Mutating a minibinder against a poppy major latex protein

The target is a protein from Papaver, the poppy genus, that contains a Bet v I/major latex protein domain.

Target sequence: MAQIHKVEGQFVAKSHADKLYNMITHGAPTLPKYVPQLVRKCQVLPEEGEIRLGSIYVWDYAVGATEGILSTVRTKNKITAVDHKNMSITYTVFEGYLTVDYPSFDINIDVTPIHGGGSDKSMVKWSFKYEKENEHVPTPTSFIKFFEAFFKELDAKMLEHES

The starting design is a helical minibinder of 76 residues: MSPEKAFEYFLAMFVRTADILEEREEEGLDPEEIREDREYPEREYESFMRRVSDEELREEAAALFELLMRLIAERQ

Computed backbone of the complex, before any changes:
Amino acid sequence: MAQIHKVEGQFVAKSHADKLYNMITHGAPTLPKYVPQLVRKCQVLPEEGEIRLGSIYVWDYAVGATEGILSTVRTKNKITAVDHKNMSITYTVFEGYLTVDYPSFDINIDVTPIHGGGSDKSMVKWSFKYEKENEHVPTPTSFIKFFEAFFKELDAKMLEHES
Amino acid sequence: MSPEKAFEYFLAMFVRTADILEEREEEGLDPEEIREDREYPEREYESFMRRVSDEELREEAAALFELLMRLIAERQ
């Protein structure tokens, strides 16, 4: 019986919402300059043009870095929904280690400004929707921890580049 | 099967084992489960090393396997 699982997370970032969203979408190939311990390489295909439905991201990133396990893995994700005006994007993983245990795996990311008090903060919400290959497949805790570490470290590094 | 695809399956096994260890640590460890957590990765590692001759992939798999065995031992 196929069952859709969902996990959600959020992070309150100190970076402006539009800067953060642009960094993780259009600017993703530069992520290794900001968070090299987590993202080793990112390529967007086609390499030129706007980020839109059907754009492909090829990621090389570290798995288990927060648990002292450092191995570079590669995944390919395709944009299957995007609304740049509302800073919302959905990726479908179609190649890489995740596809062995998770025959469908969607990643949603929403970035929204946090208003009030004159703050330039933003809220990052992400979610995974996935199927498990069988009942023994665990929750993808390592990937969840990767996302948590990624946004925290990226936000800190982006703030360091502001004078 | 390509060496890269074989390594992908090995990586999936590695991550799966690490995630299982995380869940079981929260629930408490059963000696029988710890033995199974060790034996399955050992079989998969041996299978990978028999099938793949690419030196870089073999070195990376060996490093991952060593780390996984250490993680399992630390939870005993």

The site on the target takes in helical residues, among them Tyr97, Val100, Asp101, Ser142 and Lys145, the strand residues Glu95 and Val73, and loops around Val63 to Ser71 and His136 to Pro140. All structures here are computed, and every effect on binding is a prediction drawn from them, with nothing measured. Each round mutates the current lead, initially the starting design, and is compared with it.

Round 1. R16Q, E60V and L64M go in together. In the binder's first helix, Arg16 forms a salt bridge with target Asp101 and rests against Pro138; in its third, Glu60 grazes target Ser71 and Leu64 leans on it. Against the current lead, the predicted advantage lies heavily with the lead. The variant cannot be placed reliably on the target. Glutamine lacks the charge for the salt bridge, a plausible cause, though the other mutations may contribute.

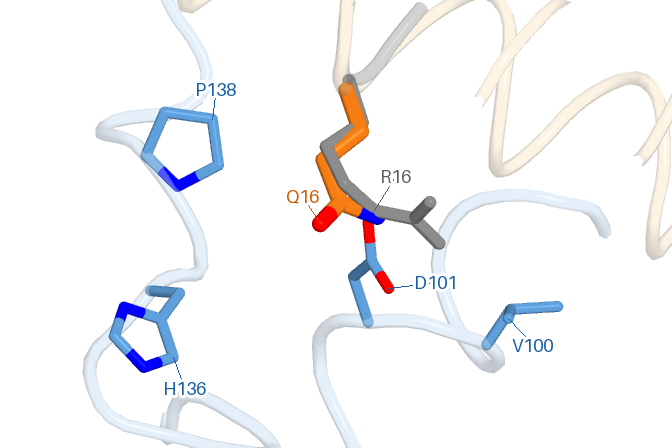
R16Q overlaid on the earlier pose near target Asp101 and Pro138, with the old side chain gray, the new one orange and target residues blue. Here and below, any dashes link polar atoms that lie close in one sampled model; the discussion ignores those that don't recur across predictions.

Round 2. R16F and E22G replace the binder's salt-bridge partners for target Asp101 and Lys145, while L71M changes a third-helix leucine that brushes target Glu67. The computed call is much worse, and no dependable binding mode emerges. Losing the charge pairs could explain this, as could putting a flexible glycine into a helix.

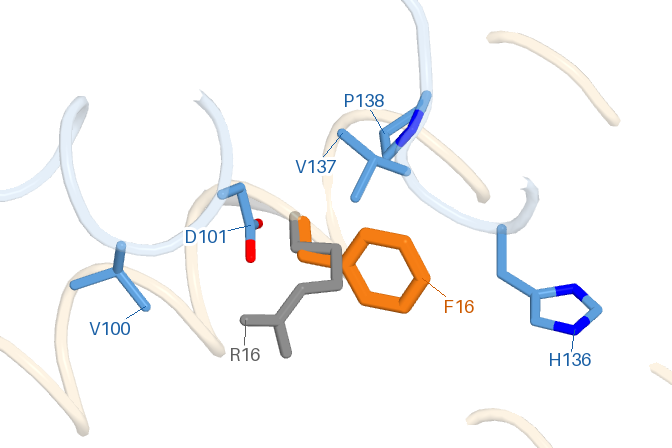
R16F overlaid on the earlier pose, near target Val100, Asp101 and Pro138.

Round 3. R16F returns with D19G and E23Q. Binder Asp19 lies against target Pro138, Pro140 and Thr141 and hydrogen-bonds to the backbone and side chain of Ser142; Glu23 touches Pro138 and bonds to the Thr139 backbone. Predicted affinity turns out far lower, with the binder's position again uncertain. Much of the polar attachment to this stretch is altered at once, so no single mutation can be blamed.

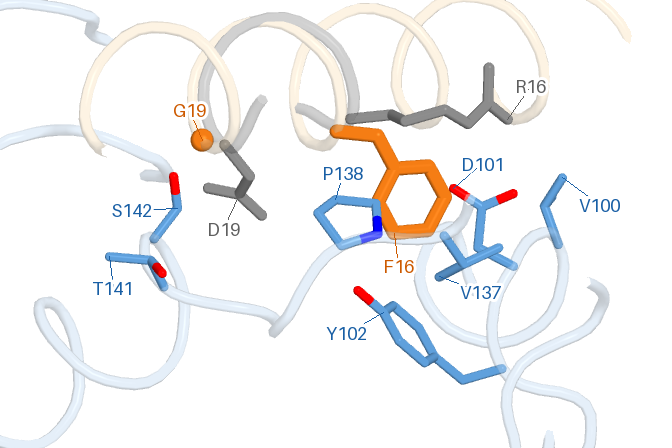
R16F and D19G overlaid on the earlier pose, near target Asp101, Pro138 and Ser142.

Round 4. A12L enlarges a binder alanine that sits against target Val100, D19E lengthens the aspartate bonded to target Ser142, and L67T replaces a third-helix leucine that skims target Gly68 and Leu70. The modelled effect is strongly unfavorable, and no convincing complex results. Leucine may crowd Val100, or glutamate may overshoot the hydrogen bonds that aspartate makes.

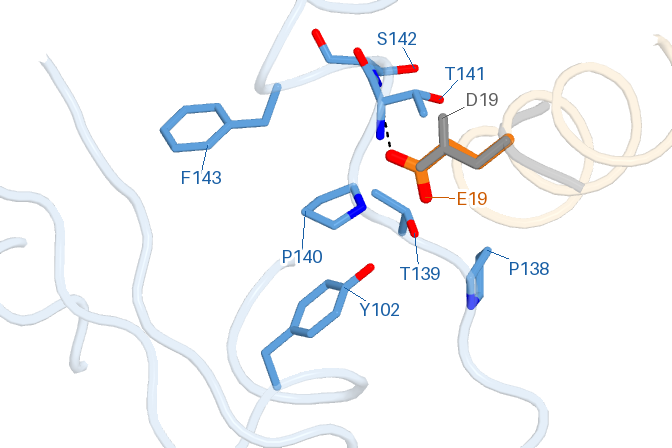
D19E beside the target stretch from Pro138 to Phe143.

Round 5. E8D shortens a first-helix glutamate that contacts target Gly96 and Tyr97 and hydrogen-bonds to the Gly96 backbone. Modelled in complex, the variant seems no different as a binder. Aspartate still touches both residues but gives up the hydrogen bond, which suggests that bond is worth little. The starting design remains the lead.

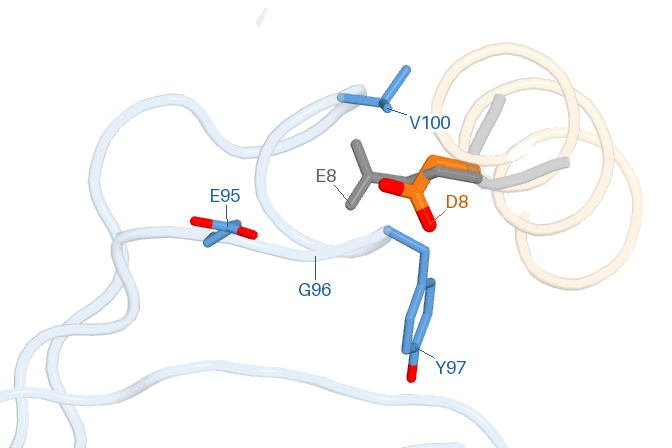
E8D near target Glu95, Gly96, Tyr97 and Val100.

Round 6. V15F puts an aromatic ring in the first helix, where valine touches only target Tyr97. What this does to predicted binding is improve it. Phenylalanine keeps Tyr97 and reaches target Val63, Val73 and Ser142, while binder Leu64 also picks up Val63. The ring probably fills a largely hydrophobic space that valine leaves open. V15F is carried forward as the current lead.

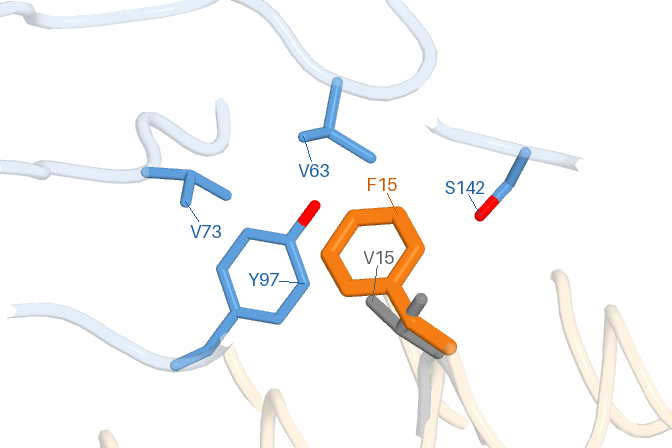
V15F among target Val63, Val73, Tyr97 and Ser142.

Round 7. Y9H exchanges a first-helix tyrosine that lies against target Val100. Against the current lead, the prediction is a tie. Histidine makes the same contact, so the larger ring and its hydroxyl appear unnecessary. The mutation is not kept in this round.

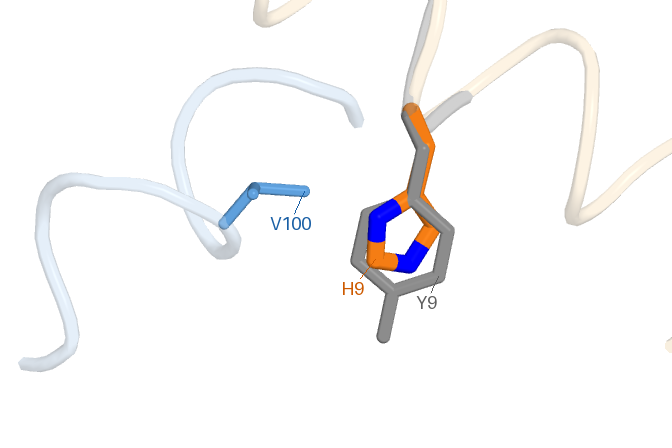
Y9H next to target Val100.

Round 8. R16F is now tried alone, replacing the arginine that meets target Asp101 and Pro138. The computed call is far worse, with no trustworthy placement of the binder. Phenylalanine might suit a proline surface, but it offers the aspartate no charge partner. That loss could also account for rounds 1 to 3, all of which remove Arg16.

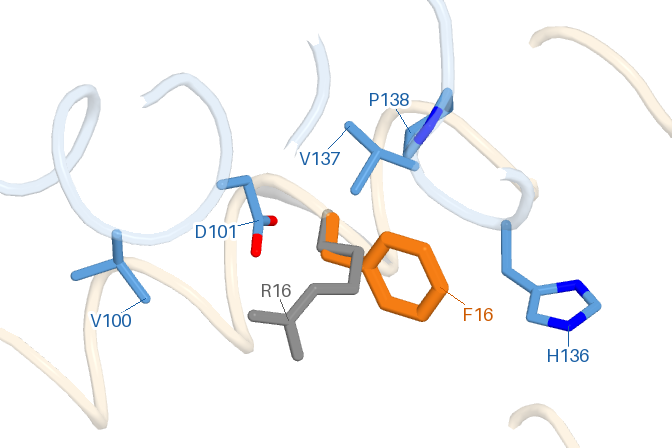
R16F overlaid on the earlier pose, beside target Asp101 and His136 to Pro138.

Round 9. Y9H is combined with I20L and P41A. Binder Tyr9 touches target Val100 and Ile20 touches target Pro138, while Pro41, in the second helix, has no stable contact with the target. Predicted affinity turns out higher, and all three mutations enter the current lead. His9 and Leu20 keep the same partners and Ala41 gains none, so the contacts do not explain the gain. Leucine and alanine favor helices more than isoleucine and proline do, which may steady the binder, but neither mutation is tested alone.

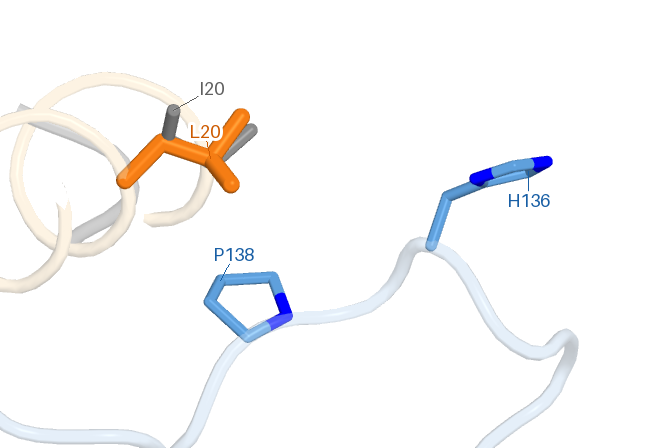
I20L beside target His136 and Pro138.

Round 10. E8D, F15L and E60R are made together. Binder Glu8 meets target Gly96 and Tyr97, Phe15 in this lead touches target Val63, Tyr97 and Ser142, and Glu60 grazes target Ser71. The modelled effect is strongly unfavorable. Asp8 keeps only Tyr97 and Leu15 loses Ser142, although Arg60 and Asp19 gain hydrogen bonds to the backbones of target Thr72 and Thr141, respectively. Since E8D was harmless earlier, suspicion falls on the missing ring, on Arg60, or on the combination.

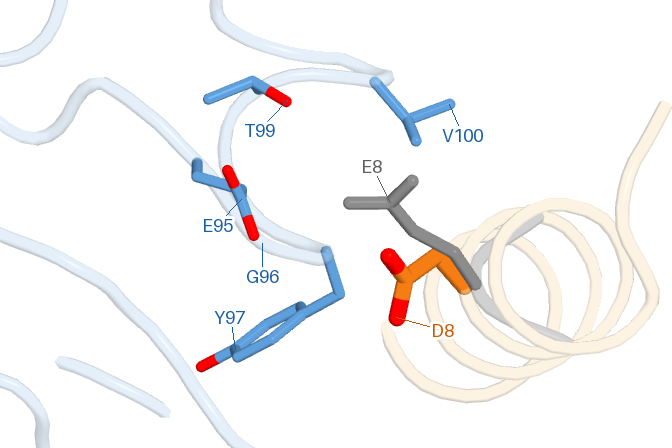
E8D near target Gly96, Tyr97 and Val100.

Round 11. E8R reverses the charge beside target Gly96, F15Y adds a hydroxyl to the ring beside target Val63 and Tyr97, and E23Q neutralizes the glutamate bonded to target Thr139. The modelled variant seems to bind about as well as the lead, and is not kept. Arg8 trades the Gly96 hydrogen bond for a salt bridge with target Glu95. Tyr15 loses Ser142 but keeps Val63 and Tyr97 and bonds to the Val63 backbone, while Gln23 only brushes the target loop. Gains and losses may cancel, and an aromatic ring is still present at position 15.

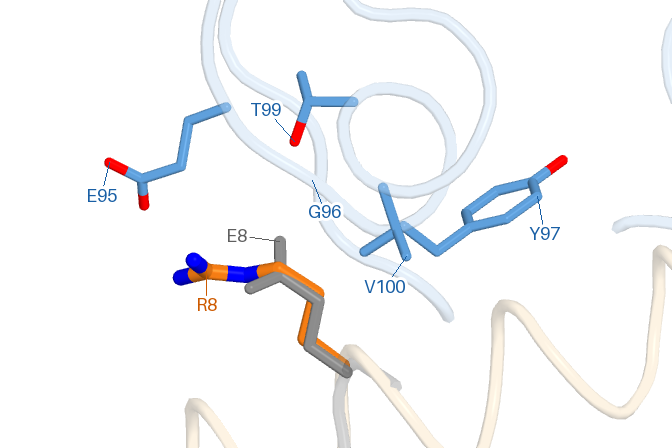
E8R near target Glu95, Gly96, Tyr97 and Val100.

Round 12. E60N replaces the third-helix glutamate that just reaches target Ser71. What it does to computed binding is essentially nothing. Asparagine settles against Ser71 and hydrogen-bonds to it, but a bond at the edge of an interface may do little more than replace one to water. The lead is unchanged.

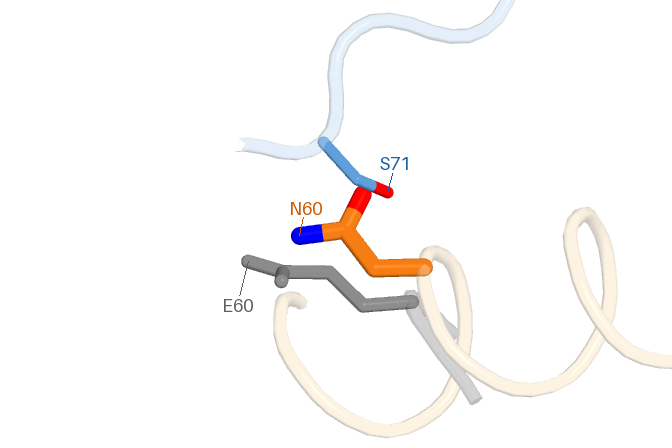
E60N beside target Ser71.

Round 13. A6N alters a first-helix alanine with no lasting target contact. Against the current lead, the prediction is another tie. Asparagine finds no partner either, as one would expect of a position outside the interface, and alanine stays.

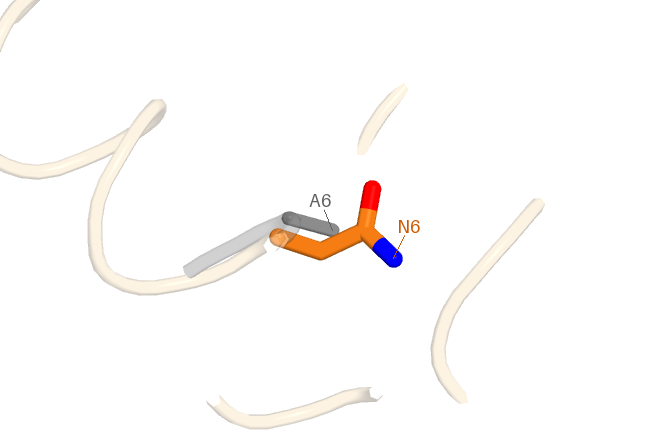
A6N, with no target residue close enough to be drawn.

Round 14. F15V restores valine beside target Val63 and Tyr97, while L20F and E60F put rings at binder positions that touch target Pro138 and graze Ser71, respectively. The computed call is much worse. Phe20 spreads over target His136, Val137 and Pro138, but Val15 loses Ser142 and Phe60 finds no steady partner. The binder shifts, and its Leu11 comes away from target Val73 and Tyr97. Undoing V15F probably costs something, and the bulk at position 20 may help displace the helix.

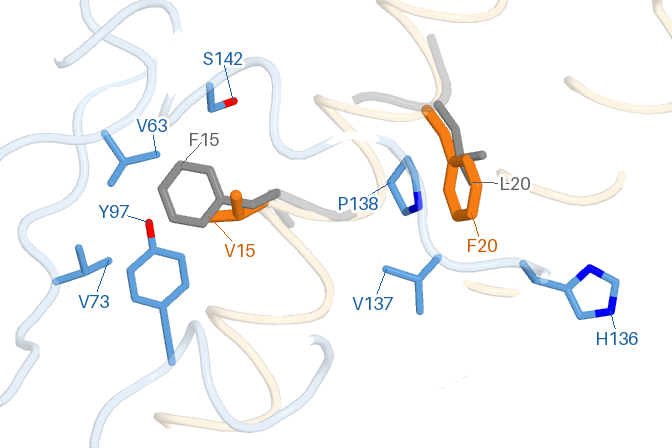
F15V and L20F, with target Val63, Val73, Tyr97, His136 to Pro138 and Ser142.

Round 15. E8D is tried alone on the current lead, again shortening the glutamate bonded to target Gly96. Predicted affinity turns out unchanged. Aspartate keeps its contact with Gly96 and Tyr97 without the hydrogen bond, and binder Asp19 gains a bond to the target Thr141 backbone. Glu8 stays, and E8D alone looks an unlikely cause of the loss in round 10.

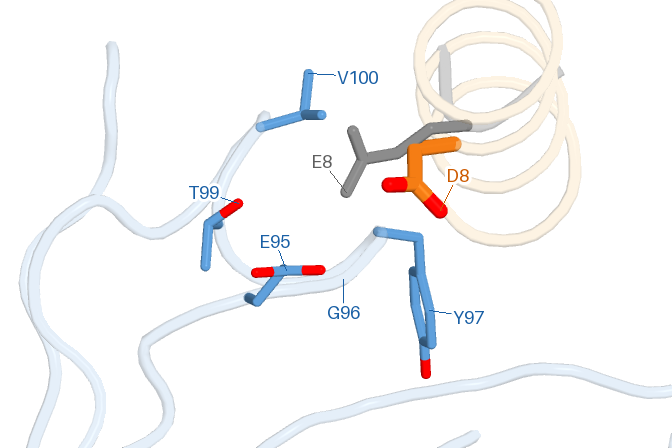
E8D alongside target Glu95, Gly96, Tyr97 and Val100.

Round 16. F15T removes the ring beside target Val63, Tyr97 and Ser142, E22Y replaces the partner of target Lys145, and A63Y enlarges a third-helix alanine that skims target Ile69. The modelled effect is unfavorable. Thr15 no longer reaches Ser142, Tyr22 lies against target Thr141 and Lys145 without a salt bridge, and Tyr63 only brushes target Gly68. Binder Leu11 also loses Tyr97. Thinner hydrophobic packing and the missing charge pair are both plausible causes.

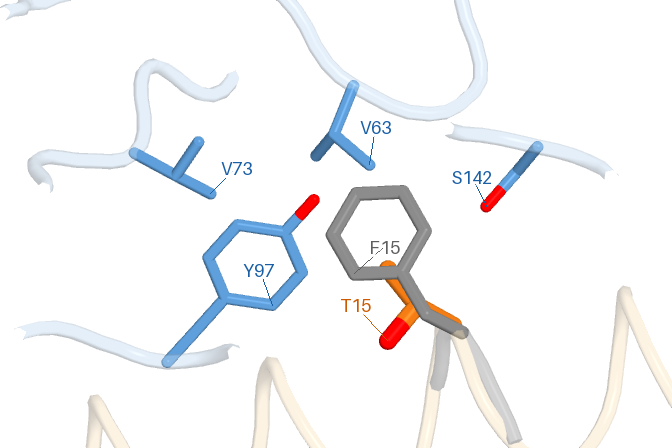
F15T with target Val63, Val73, Tyr97 and Ser142.

Round 17. D19I replaces the aspartate hydrogen-bonded to target Ser142. With it come L64I and L67F, at binder leucines that contact target Val63 and Ser71, and Glu67 and Ile69, respectively. The modelled variant seems a much weaker binder. Ile19 keeps Pro138 and Pro140 but cannot make the hydrogen bonds, and binder Glu23 loses its hold on the same loop. Ile64 moves to Ile69, while Phe67 keeps the leucine's partners. Asp19 is the likeliest loss, since a carboxylate suits the exposed backbone amides at the start of a target helix.

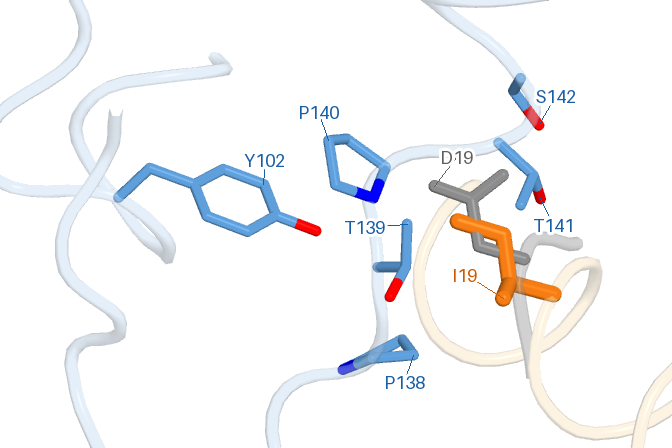
D19I beside target Tyr102 and Pro138 to Ser142.

Round 18. H9L swaps the binder histidine on target Val100 for an aliphatic side chain. What it does to predicted binding is essentially nothing, so His9 stays. Leucine keeps the Val100 contact, and binder Glu8 loses its bond to target Gly96 at no evident cost. Position 9 seems to need only a side chain that reaches the valine.

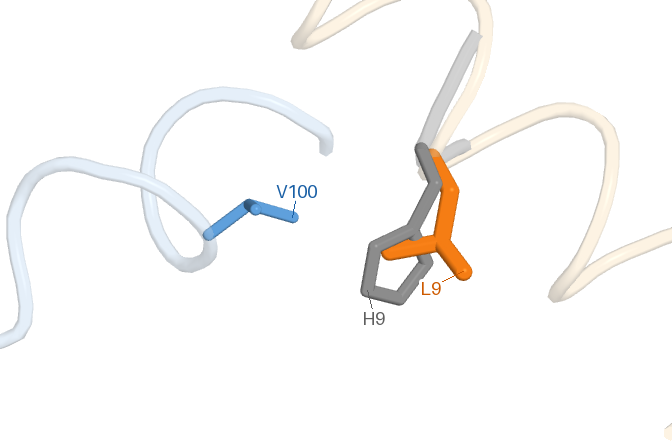
H9L next to target Val100.

Round 19. L11F enlarges the first-helix leucine on target Val73 and Tyr97, F15L removes the neighboring ring from target Val63, Tyr97 and Ser142, and L20Q makes the contact with target Pro138 polar. Against the current lead, the predicted advantage goes to the lead. Phe11 adds target Val63 and Ser71, and Gln20 bonds to the His136 backbone, but Leu15 loses Ser142. A ring at position 11 apparently does not offset the changes at 15 and 20.

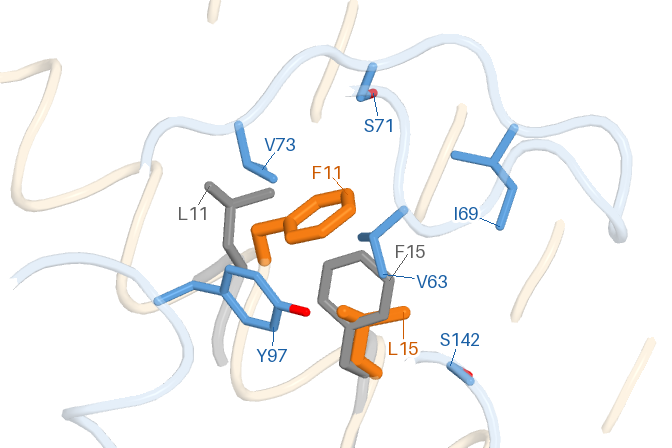
L11F and F15L among target Val63, Ser71, Val73, Tyr97 and Ser142.

The best design overall is the lead from round 9, carrying Y9H, V15F, I20L and P41A. It is predicted to bind far better than the starting design, and its interface is modelled with confidence.

Final sequence: MSPEKAFEHFLAMFFRTADLLEEREEEGLDPEEIREDREYAEREYESFMRRVSDEELREEAAALFELLMRLIAERQ

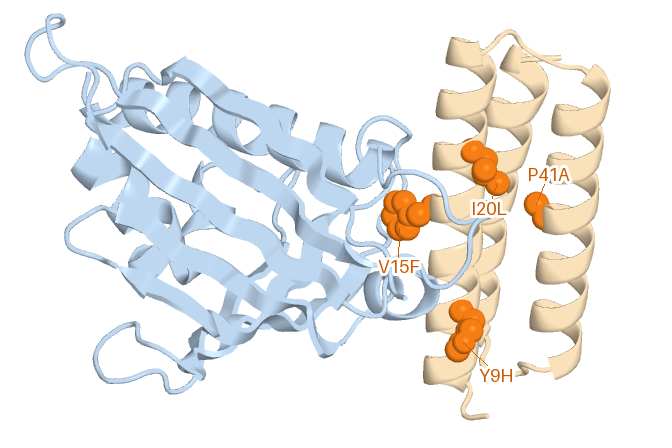
The final complex, with the target pale blue, the binder pale orange and the side chains that differ from the start shown as orange spheres.

For this target, the predictions favor a first helix that is hydrophobic toward Val63, Val73 and Tyr97 and charged toward Asp101 and Ser142. The firmest evidence, from single mutations, is for phenylalanine at binder position 15 and arginine at 16. Tyrosine at 15 is tolerated in one combination, whereas every variant that swaps the ring for a smaller side chain is predicted to be weaker. Aspartate at 19 also looks important, though it is only ever changed alongside other residues.

Around these, the favored design has Leu11 on target Val73 and Tyr97, a small Ala12 on Val100, Leu20 and Glu23 on the Pro138 loop, and Glu22 opposite Lys145. Binder Leu64 and Leu67 add contact from the third helix, and Ala41 sits away from the interface. None of these is tested alone. Binder positions 6, 8, 9 and 60 accept the single substitutions tried. The predictions argue against removing Arg16, shrinking the ring at 15 or replacing Asp19, and against counting on extra hydrogen bonds at the rim to make up the difference.